A protein surface that mixes exposed hydrophobic side chains with acidic and basic ones poses a double problem: a binder must cover the nonpolar groups while compensating any polar group it removes from water. Here the surface belongs to a thiol-disulfide isomerase/thioredoxin from Hymenobacter, and the binder is an antibody Fv. All structures and binding outcomes are computed, not measured.

Target sequence: MPVTKATDADFQQLLQDNEKVVVKYYADWCGNCRLFSPKFKRLAEAHEGIAFLDVNAETSPEARKLASVTNLPFFAVFRNGELVETVAASKEEAVASLISRLN

Starting Fv: VH: QVQLVQSGAEVKKPGASVKVSCKASGYVNTNSNVNWMRQAPGQGLEWMGWISILFGQTTYADKFQGRVTFTLDTSISTAYMELSRLRSDDTAVYYCARYNYETRGKPLVISIWGQGTLVTVSS VL: DVVMTQSPLSLPVTLGQPASISCRSSQSLLDDEGKNFLHWYLQKPGQSPQLLIYLASYRYSGVPDRFSGSGSGTDFTLKISRVEAEDVGVYYCMQNFFDPYTFGQGTKLEIK

Computed backbone of the complex, before any changes:
Amino acid sequence: MPVTKATDADFQQLLQDNEKVVVKYYADWCGNCRLFSPKFKRLAEAHEGIAFLDVNAETSPEARKLASVTNLPFFAVFRNGELVETVAASKEEAVASLISRLN
Amino acid sequence: QVQLVQSGAEVKKPGASVKVSCKASGYVNTNSNVNWMRQAPGQGLEWMGWISILFGQTTYADKFQGRVTFTLDTSISTAYMELSRLRSDDTAVYYCARYNYETRGKPLVISIWGQGTLVTVSS
Amino acid sequence: DVVMTQSPLSLPVTLGQPASISCRSSQSLLDDEGKNFLHWYLQKPGQSPQLLIYLASYRYSGVPDRFSGSGSGTDFTLKISRVEAEDVGVYYCMQNFFDPYTFGQGTKLEIK
């Protein structure tokens, strides 16, 4: 499944349209965010039925505020439009653990 | 456009601390970060880390972890680098640098450098 | 840390002749979108570094078109088609794909 780039324009709609959502928050200056990008794509391929979103935390402040983003990279999982859990992590294992909270 | 103006040269004794300022003038992009580098006399460039203007998040190169602190005063568009427990091999020109927002769609190249601040550590 | 290795370290050149500088990284700098996080800087005598080429091949604003960059992954080249007196200085490649950001050792270009 491709990772979807989301902005404040469509973020809420994507949360409503998908039962389970995983969000990666990034910024263009964030090297660890870039290093995580291929890991995030692999996680998306491994979890059918979950929408995987990339959100630029600098240019989408409303989407950033919904998860109370404090550091980058930052990850959040949503179920039925509601925030379930977050983690500020650079390691794939921590993000995989976060995703498991959706079931 | 954006200019970075650094504080003046400093002479310090071993064991002291130094705090270098880096003031941005002109249009300031709040979405960038401030990088710090140094260059010992006759030597190459060494990256020390960065501070995110948006989050205050810092990254320090391992070599400087525990001795360097980056801070911001956004009210005066100024970033600071403080290096403690100075040694003679900390003698260098210290630079702050940022990317130019005019490079839209081309992420993340350091393109605007301050003039440099010579810090001399001698007994 | 990613090691950036430049060659040559000293580059004497006759005015008007071409120059070429190699930079090799110990790890690939190519991301999953096809971008190479390798940049070239010139530090003229007594000055701060100035950006020449970013993302391996793009000329920064105001840089003359006699400067070009190429390469991908681990091997990169900066070329100057005809060296001018104002090109004297130390050339650095730099990567910002991995923390810590690292620079090559520098290539000192001189007119002979």

Binder residues are marked HC (heavy chain) or LC (light chain), and unmarked residues belong to the target. Numbering is sequential along each chain and follows no antibody scheme. Each design makes one replacement in the baseline, the best design so far.

Following HC Asn31Leu, the binder is predicted to bind about as tightly as the baseline. In CDR-H1, the asparagine rests against Glu58 and makes a backbone hydrogen bond to Trp29. Leucine keeps only the Glu58 contact, suggesting that the bond is dispensable. Asparagine stays.

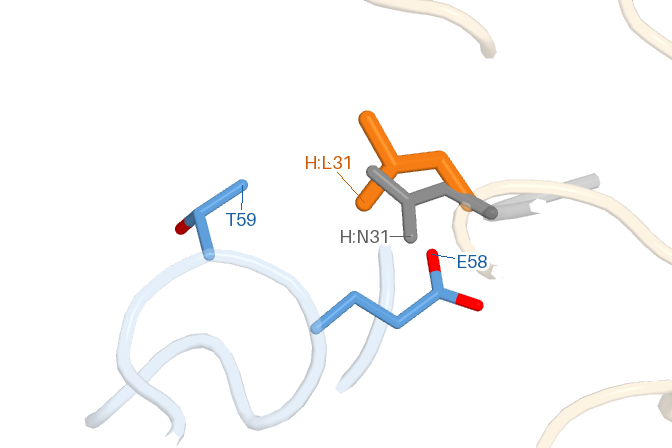
HC Asn31Leu beside Glu58 and Thr59, with the old side chain in gray, the new one in orange and target residues in blue. Only one of the repeated predictions is pictured each time, with dashes for its possible hydrogen bonds; only those that persist from model to model count as bonds in the text.

Within the binder, HC Pro107Ala increases predicted affinity. The CDR-H3 proline only grazes Asp28, and alanine makes no lasting contact. Meanwhile, HC Ser32 gains a backbone hydrogen bond to Glu58, and HC Asn31 loses its contacts with Trp29 and Glu58. Removing the rigid ring may let the loops settle differently. This design becomes the baseline.

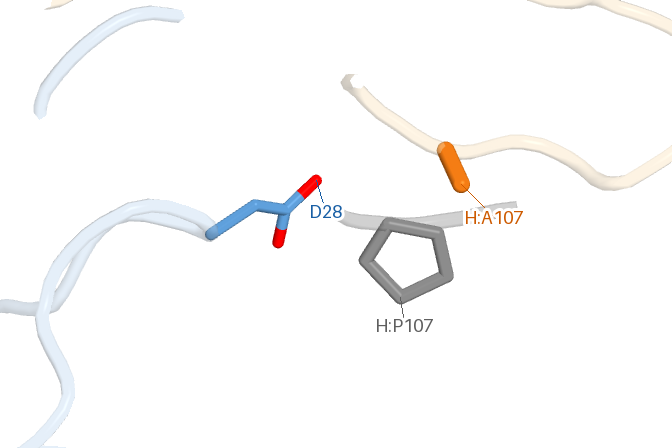
HC Pro107Ala beside target Asp28.

With LC Phe37Tyr, predicted affinity is retained. Either ring in CDR-L1 lies against Arg34 on a target helix, and the added hydroxyl finds no evident partner. The baseline is unchanged.

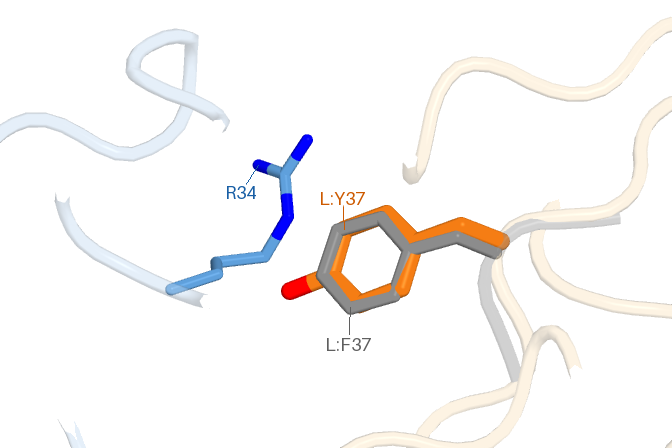
LC Phe37Tyr beside target Arg34.

For the binder carrying LC Phe97Ser, modelled association is on par with the baseline. The CDR-L3 phenylalanine contacts Arg34 and Leu35 and makes a backbone hydrogen bond to Arg34, whereas serine merely brushes these residues and Gly31. The lost contacts apparently contribute little, but the replacement is not adopted.

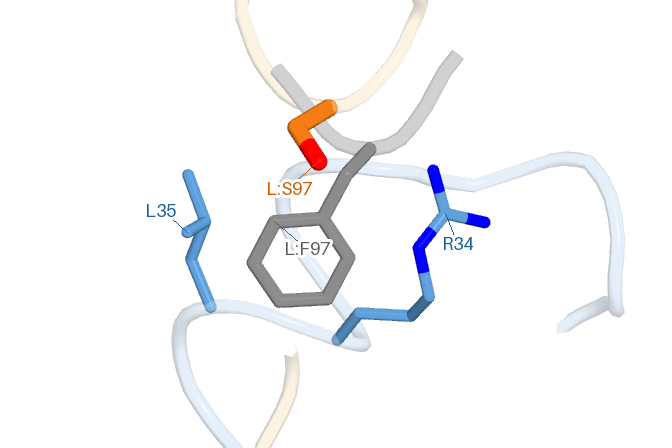
LC Phe97Ser with target Arg34 and Leu35.

For the HC Ser32Gly variant, predicted affinity rises. The backbone hydrogen bond to Glu58 survives, since it needs no side chain, and neighboring HC Asn31 regains its contact with Glu58. Glycine's small size and conformational freedom may help CDR-H1 fit this target loop. The new baseline carries both HC Ala107 and HC Gly32.

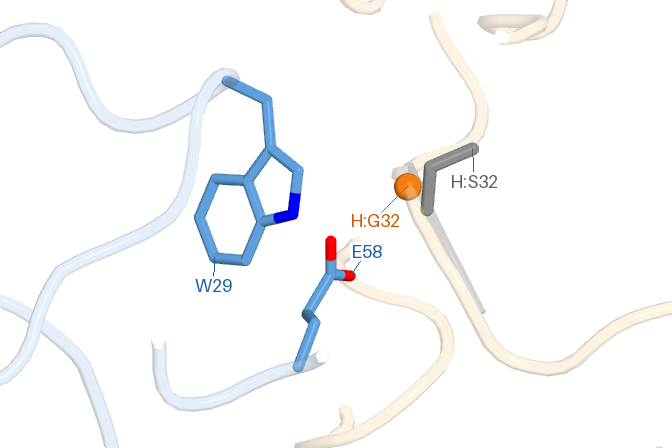
HC Ser32Gly with target Trp29 and Glu58.

Following HC Leu54Asp, the binder is expected to bind far less tightly. The CDR-H2 leucine lies against both Glu58 and Arg64. Aspartate forms a salt bridge with Arg64 but also brings its negative charge close to Glu58. Repulsion and the cost of dehydrating a carboxylate probably outweigh the new bridge, so leucine stays.

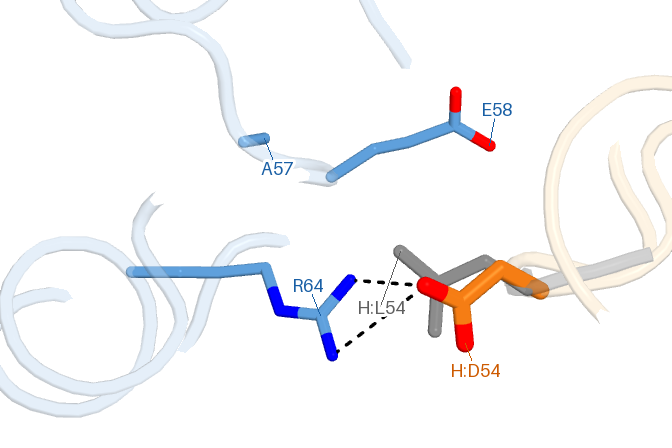
HC Leu54Asp with target Ala57, Glu58 and Arg64.

Within CDR-L3, LC Tyr101Asp greatly decreases predicted affinity. Tyrosine makes only glancing contact with Trp29, aspartate makes no stable contact, and the hydrogen bond from LC Asp32 to Ser37 disappears. These changes hardly explain so large a loss; the ring may support the surrounding binder loops. Tyrosine is kept.

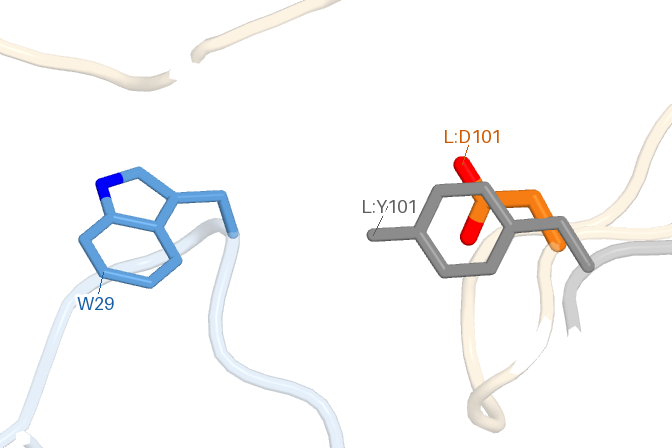
LC Tyr101Asp beside target Trp29.

With LC Asp31Asn, computed affinity is diminished. The CDR-L1 aspartate just reaches Arg34, while asparagine has no persistent target contact. Because the two are similar in size, a lost electrostatic attraction to the arginine is a plausible cause. The baseline keeps its aspartate.

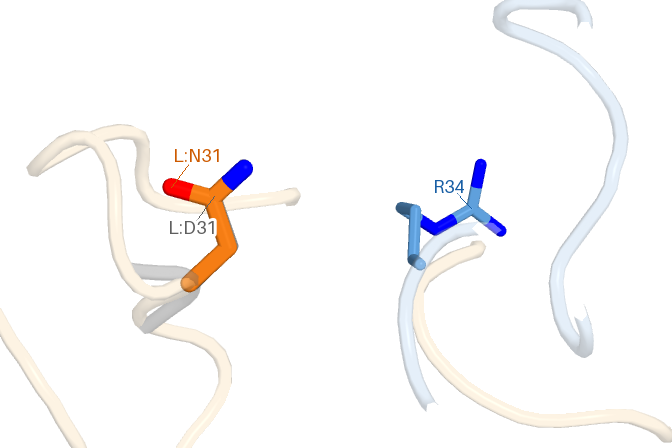
LC Asp31Asn beside target Arg34.

For the binder carrying HC Lys106Gly, predicted association matches the baseline closely. The CDR-H3 lysine has no steady partner on the target, and glycine only skims Asp28. Little changes at the interface, and lysine remains.

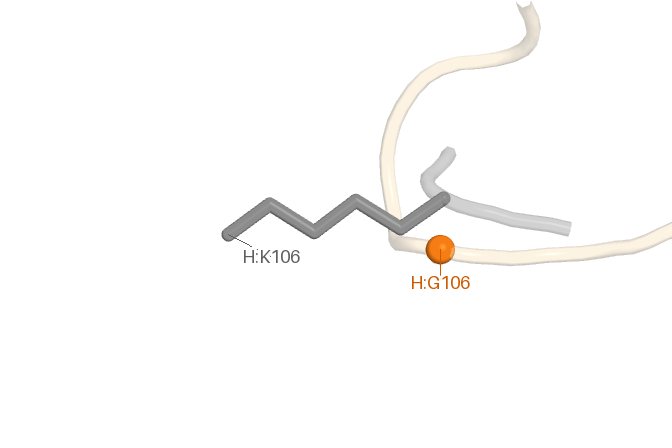
HC Lys106Gly, with no target residue near enough to be drawn.

For the HC Phe55Val variant, predicted affinity falls sharply. The CDR-H2 phenylalanine nestles among Trp29, Arg64, Val69, Thr70, Asn71 and Leu72. Valine reaches only Thr70, and a new contact between HC Leu54 and Ala57 does not compensate. Hydrophobicity without the ring's reach appears insufficient, and the replacement is discarded.

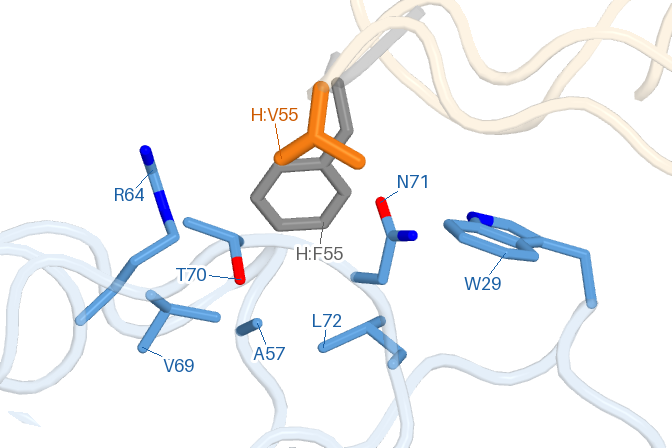
HC Phe55Val among target Trp29, Arg64 and the loop from Val69 to Leu72.

Following HC Gln57Leu, the binder is predicted to hold the target about as tightly as before. Both residues contact Asn71 from CDR-H2, but leucine cannot reproduce glutamine's hydrogen bond to the Leu72 backbone. HC Phe55 also loses Asn71, and LC Phe97 and LC Phe98 lose Leu35. The contacts do not explain why these losses are tolerated. Glutamine stays.

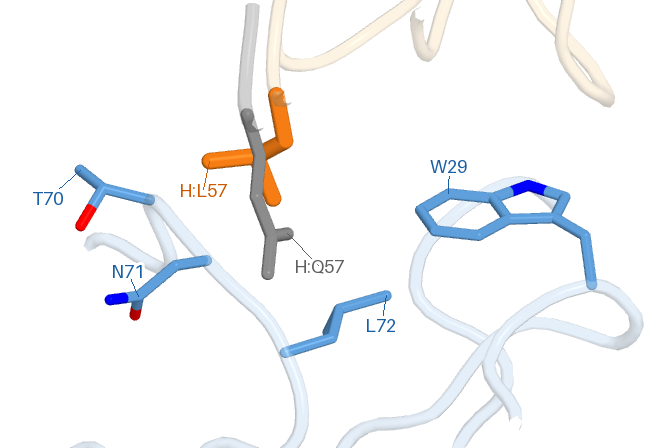
HC Gln57Leu with target Trp29, Thr70, Asn71 and Leu72.

Within CDR-H2, HC Trp50Phe leaves predicted affinity essentially unaltered. Both aromatic side chains lie against Trp29, so the smaller ring seems to supply enough surface. The baseline keeps tryptophan.

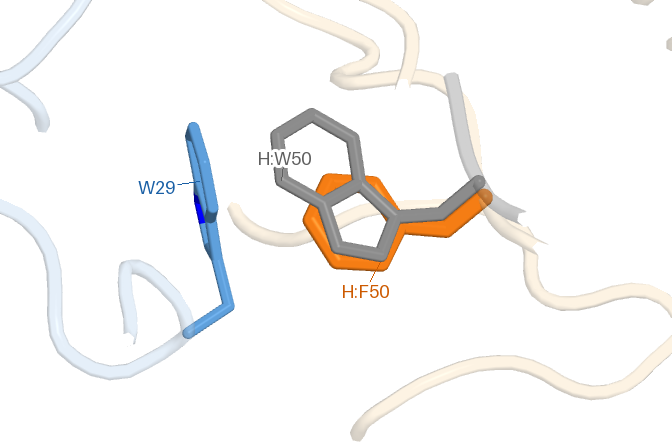
HC Trp50Phe beside target Trp29.

With HC Asn33Asp, predicted affinity is greatly diminished. This CDR-H1 position contacts Trp29 before and after, but HC Phe55 loses its own contact with that tryptophan. Since the shape barely changes, the likely cause is a charge that is poorly solvated beside the indole and disturbs nearby packing. Asparagine is retained.

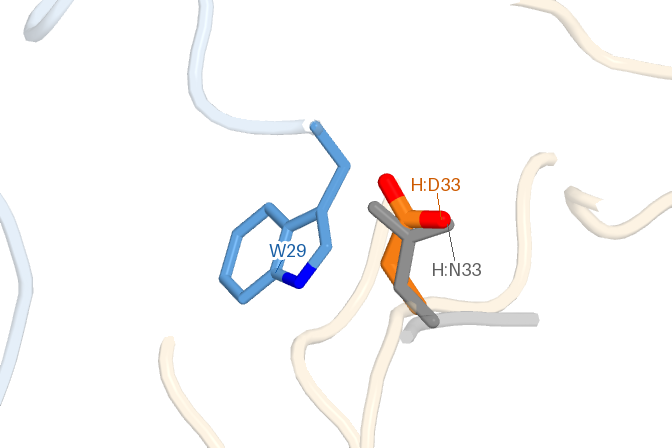
HC Asn33Asp beside target Trp29.

For the binder carrying HC Phe55Ser, modelled association is strongly disfavored. The ring's broad contact with Trp29, Arg64 and the loop from Val69 to Leu72 shrinks to light touches on Thr70 and Asn71, and HC Asn31 loses Glu58. As with valine, the smaller side chain probably leaves this space unfilled. Phenylalanine stays.

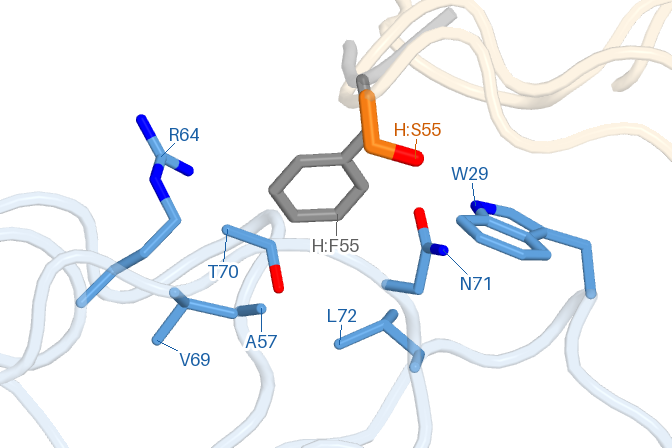
HC Phe55Ser among target Trp29, Arg64 and the loop from Val69 to Leu72.

For HC Asn31Leu, now made alongside HC Gly32 and HC Ala107, predicted affinity stays level. Both side chains rest on Glu58, so this contact does not seem to require an amide. The baseline is unchanged.

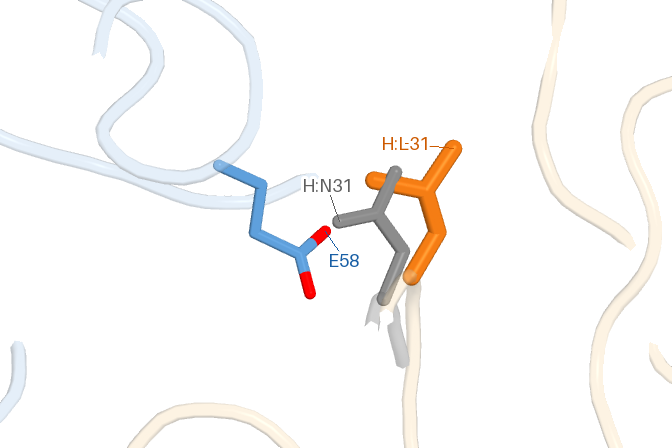
HC Asn31Leu beside target Glu58.

Following HC Tyr99Asp, the binder is predicted to bind less tightly. The CDR-H3 tyrosine presses against Trp29, which aspartate scarcely reaches. HC Gln57 gains a contact with Trp29, but HC Phe55 loses Asn71 and LC Phe97 loses Leu35. Trading aromatic cover for a charge near the indole probably accounts for the decline, and tyrosine is kept.

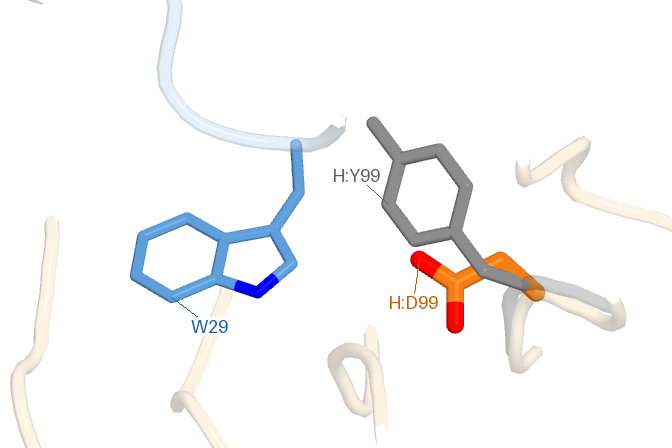
HC Tyr99Asp beside target Trp29.

The best design overall combines HC Pro107Ala and HC Ser32Gly. It is predicted to bind far better than the starting Fv, although confidence in its modelled interface is only moderate.

Final Fv: VH: QVQLVQSGAEVKKPGASVKVSCKASGYVNTNGNVNWMRQAPGQGLEWMGWISILFGQTTYADKFQGRVTFTLDTSISTAYMELSRLRSDDTAVYYCARYNYETRGKALVISIWGQGTLVTVSS VL: DVVMTQSPLSLPVTLGQPASISCRSSQSLLDDEGKNFLHWYLQKPGQSPQLLIYLASYRYSGVPDRFSGSGSGTDFTLKISRVEAEDVGVYYCMQNFFDPYTFGQGTKLEIK

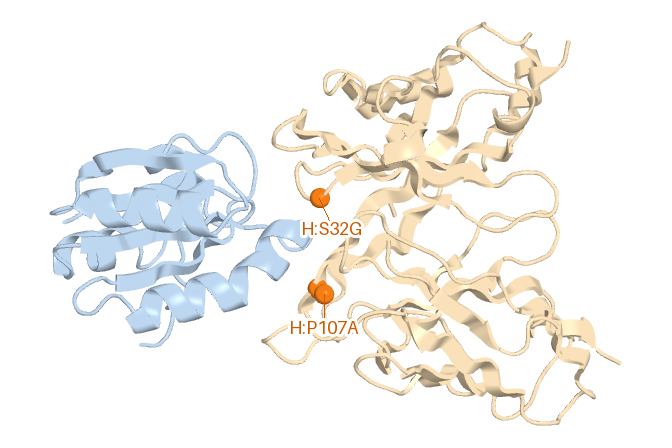
The final complex, with the target in pale blue, the binder in pale orange and the replacements HC Ser32Gly and HC Pro107Ala as orange spheres.

The predictions favor a binder that surrounds target Trp29 and the adjacent loops with uncharged side chains: a large aromatic ring at HC 55, a neutral amide at HC 33, tyrosine at HC 99, and tryptophan or phenylalanine at HC 50. Nonpolar leucine suits HC 54, against Glu58 and Arg64. Small residues are favored at HC 32 and HC 107, probably because they improve loop fit.

On the light chain, the predictions favor tyrosine at LC 101 and a negative charge at LC 31, near Arg34. LC Asp32 and LC Glu33 form salt bridges with Lys41 and Lys5, respectively, though neither was varied. HC 31, HC 57, HC 106, LC 37 and LC 97 tolerate the replacements tried. The changes to avoid are shrinking HC Phe55, neutralizing LC Asp31, and placing aspartate near Trp29 or Glu58, even where it gains a salt bridge.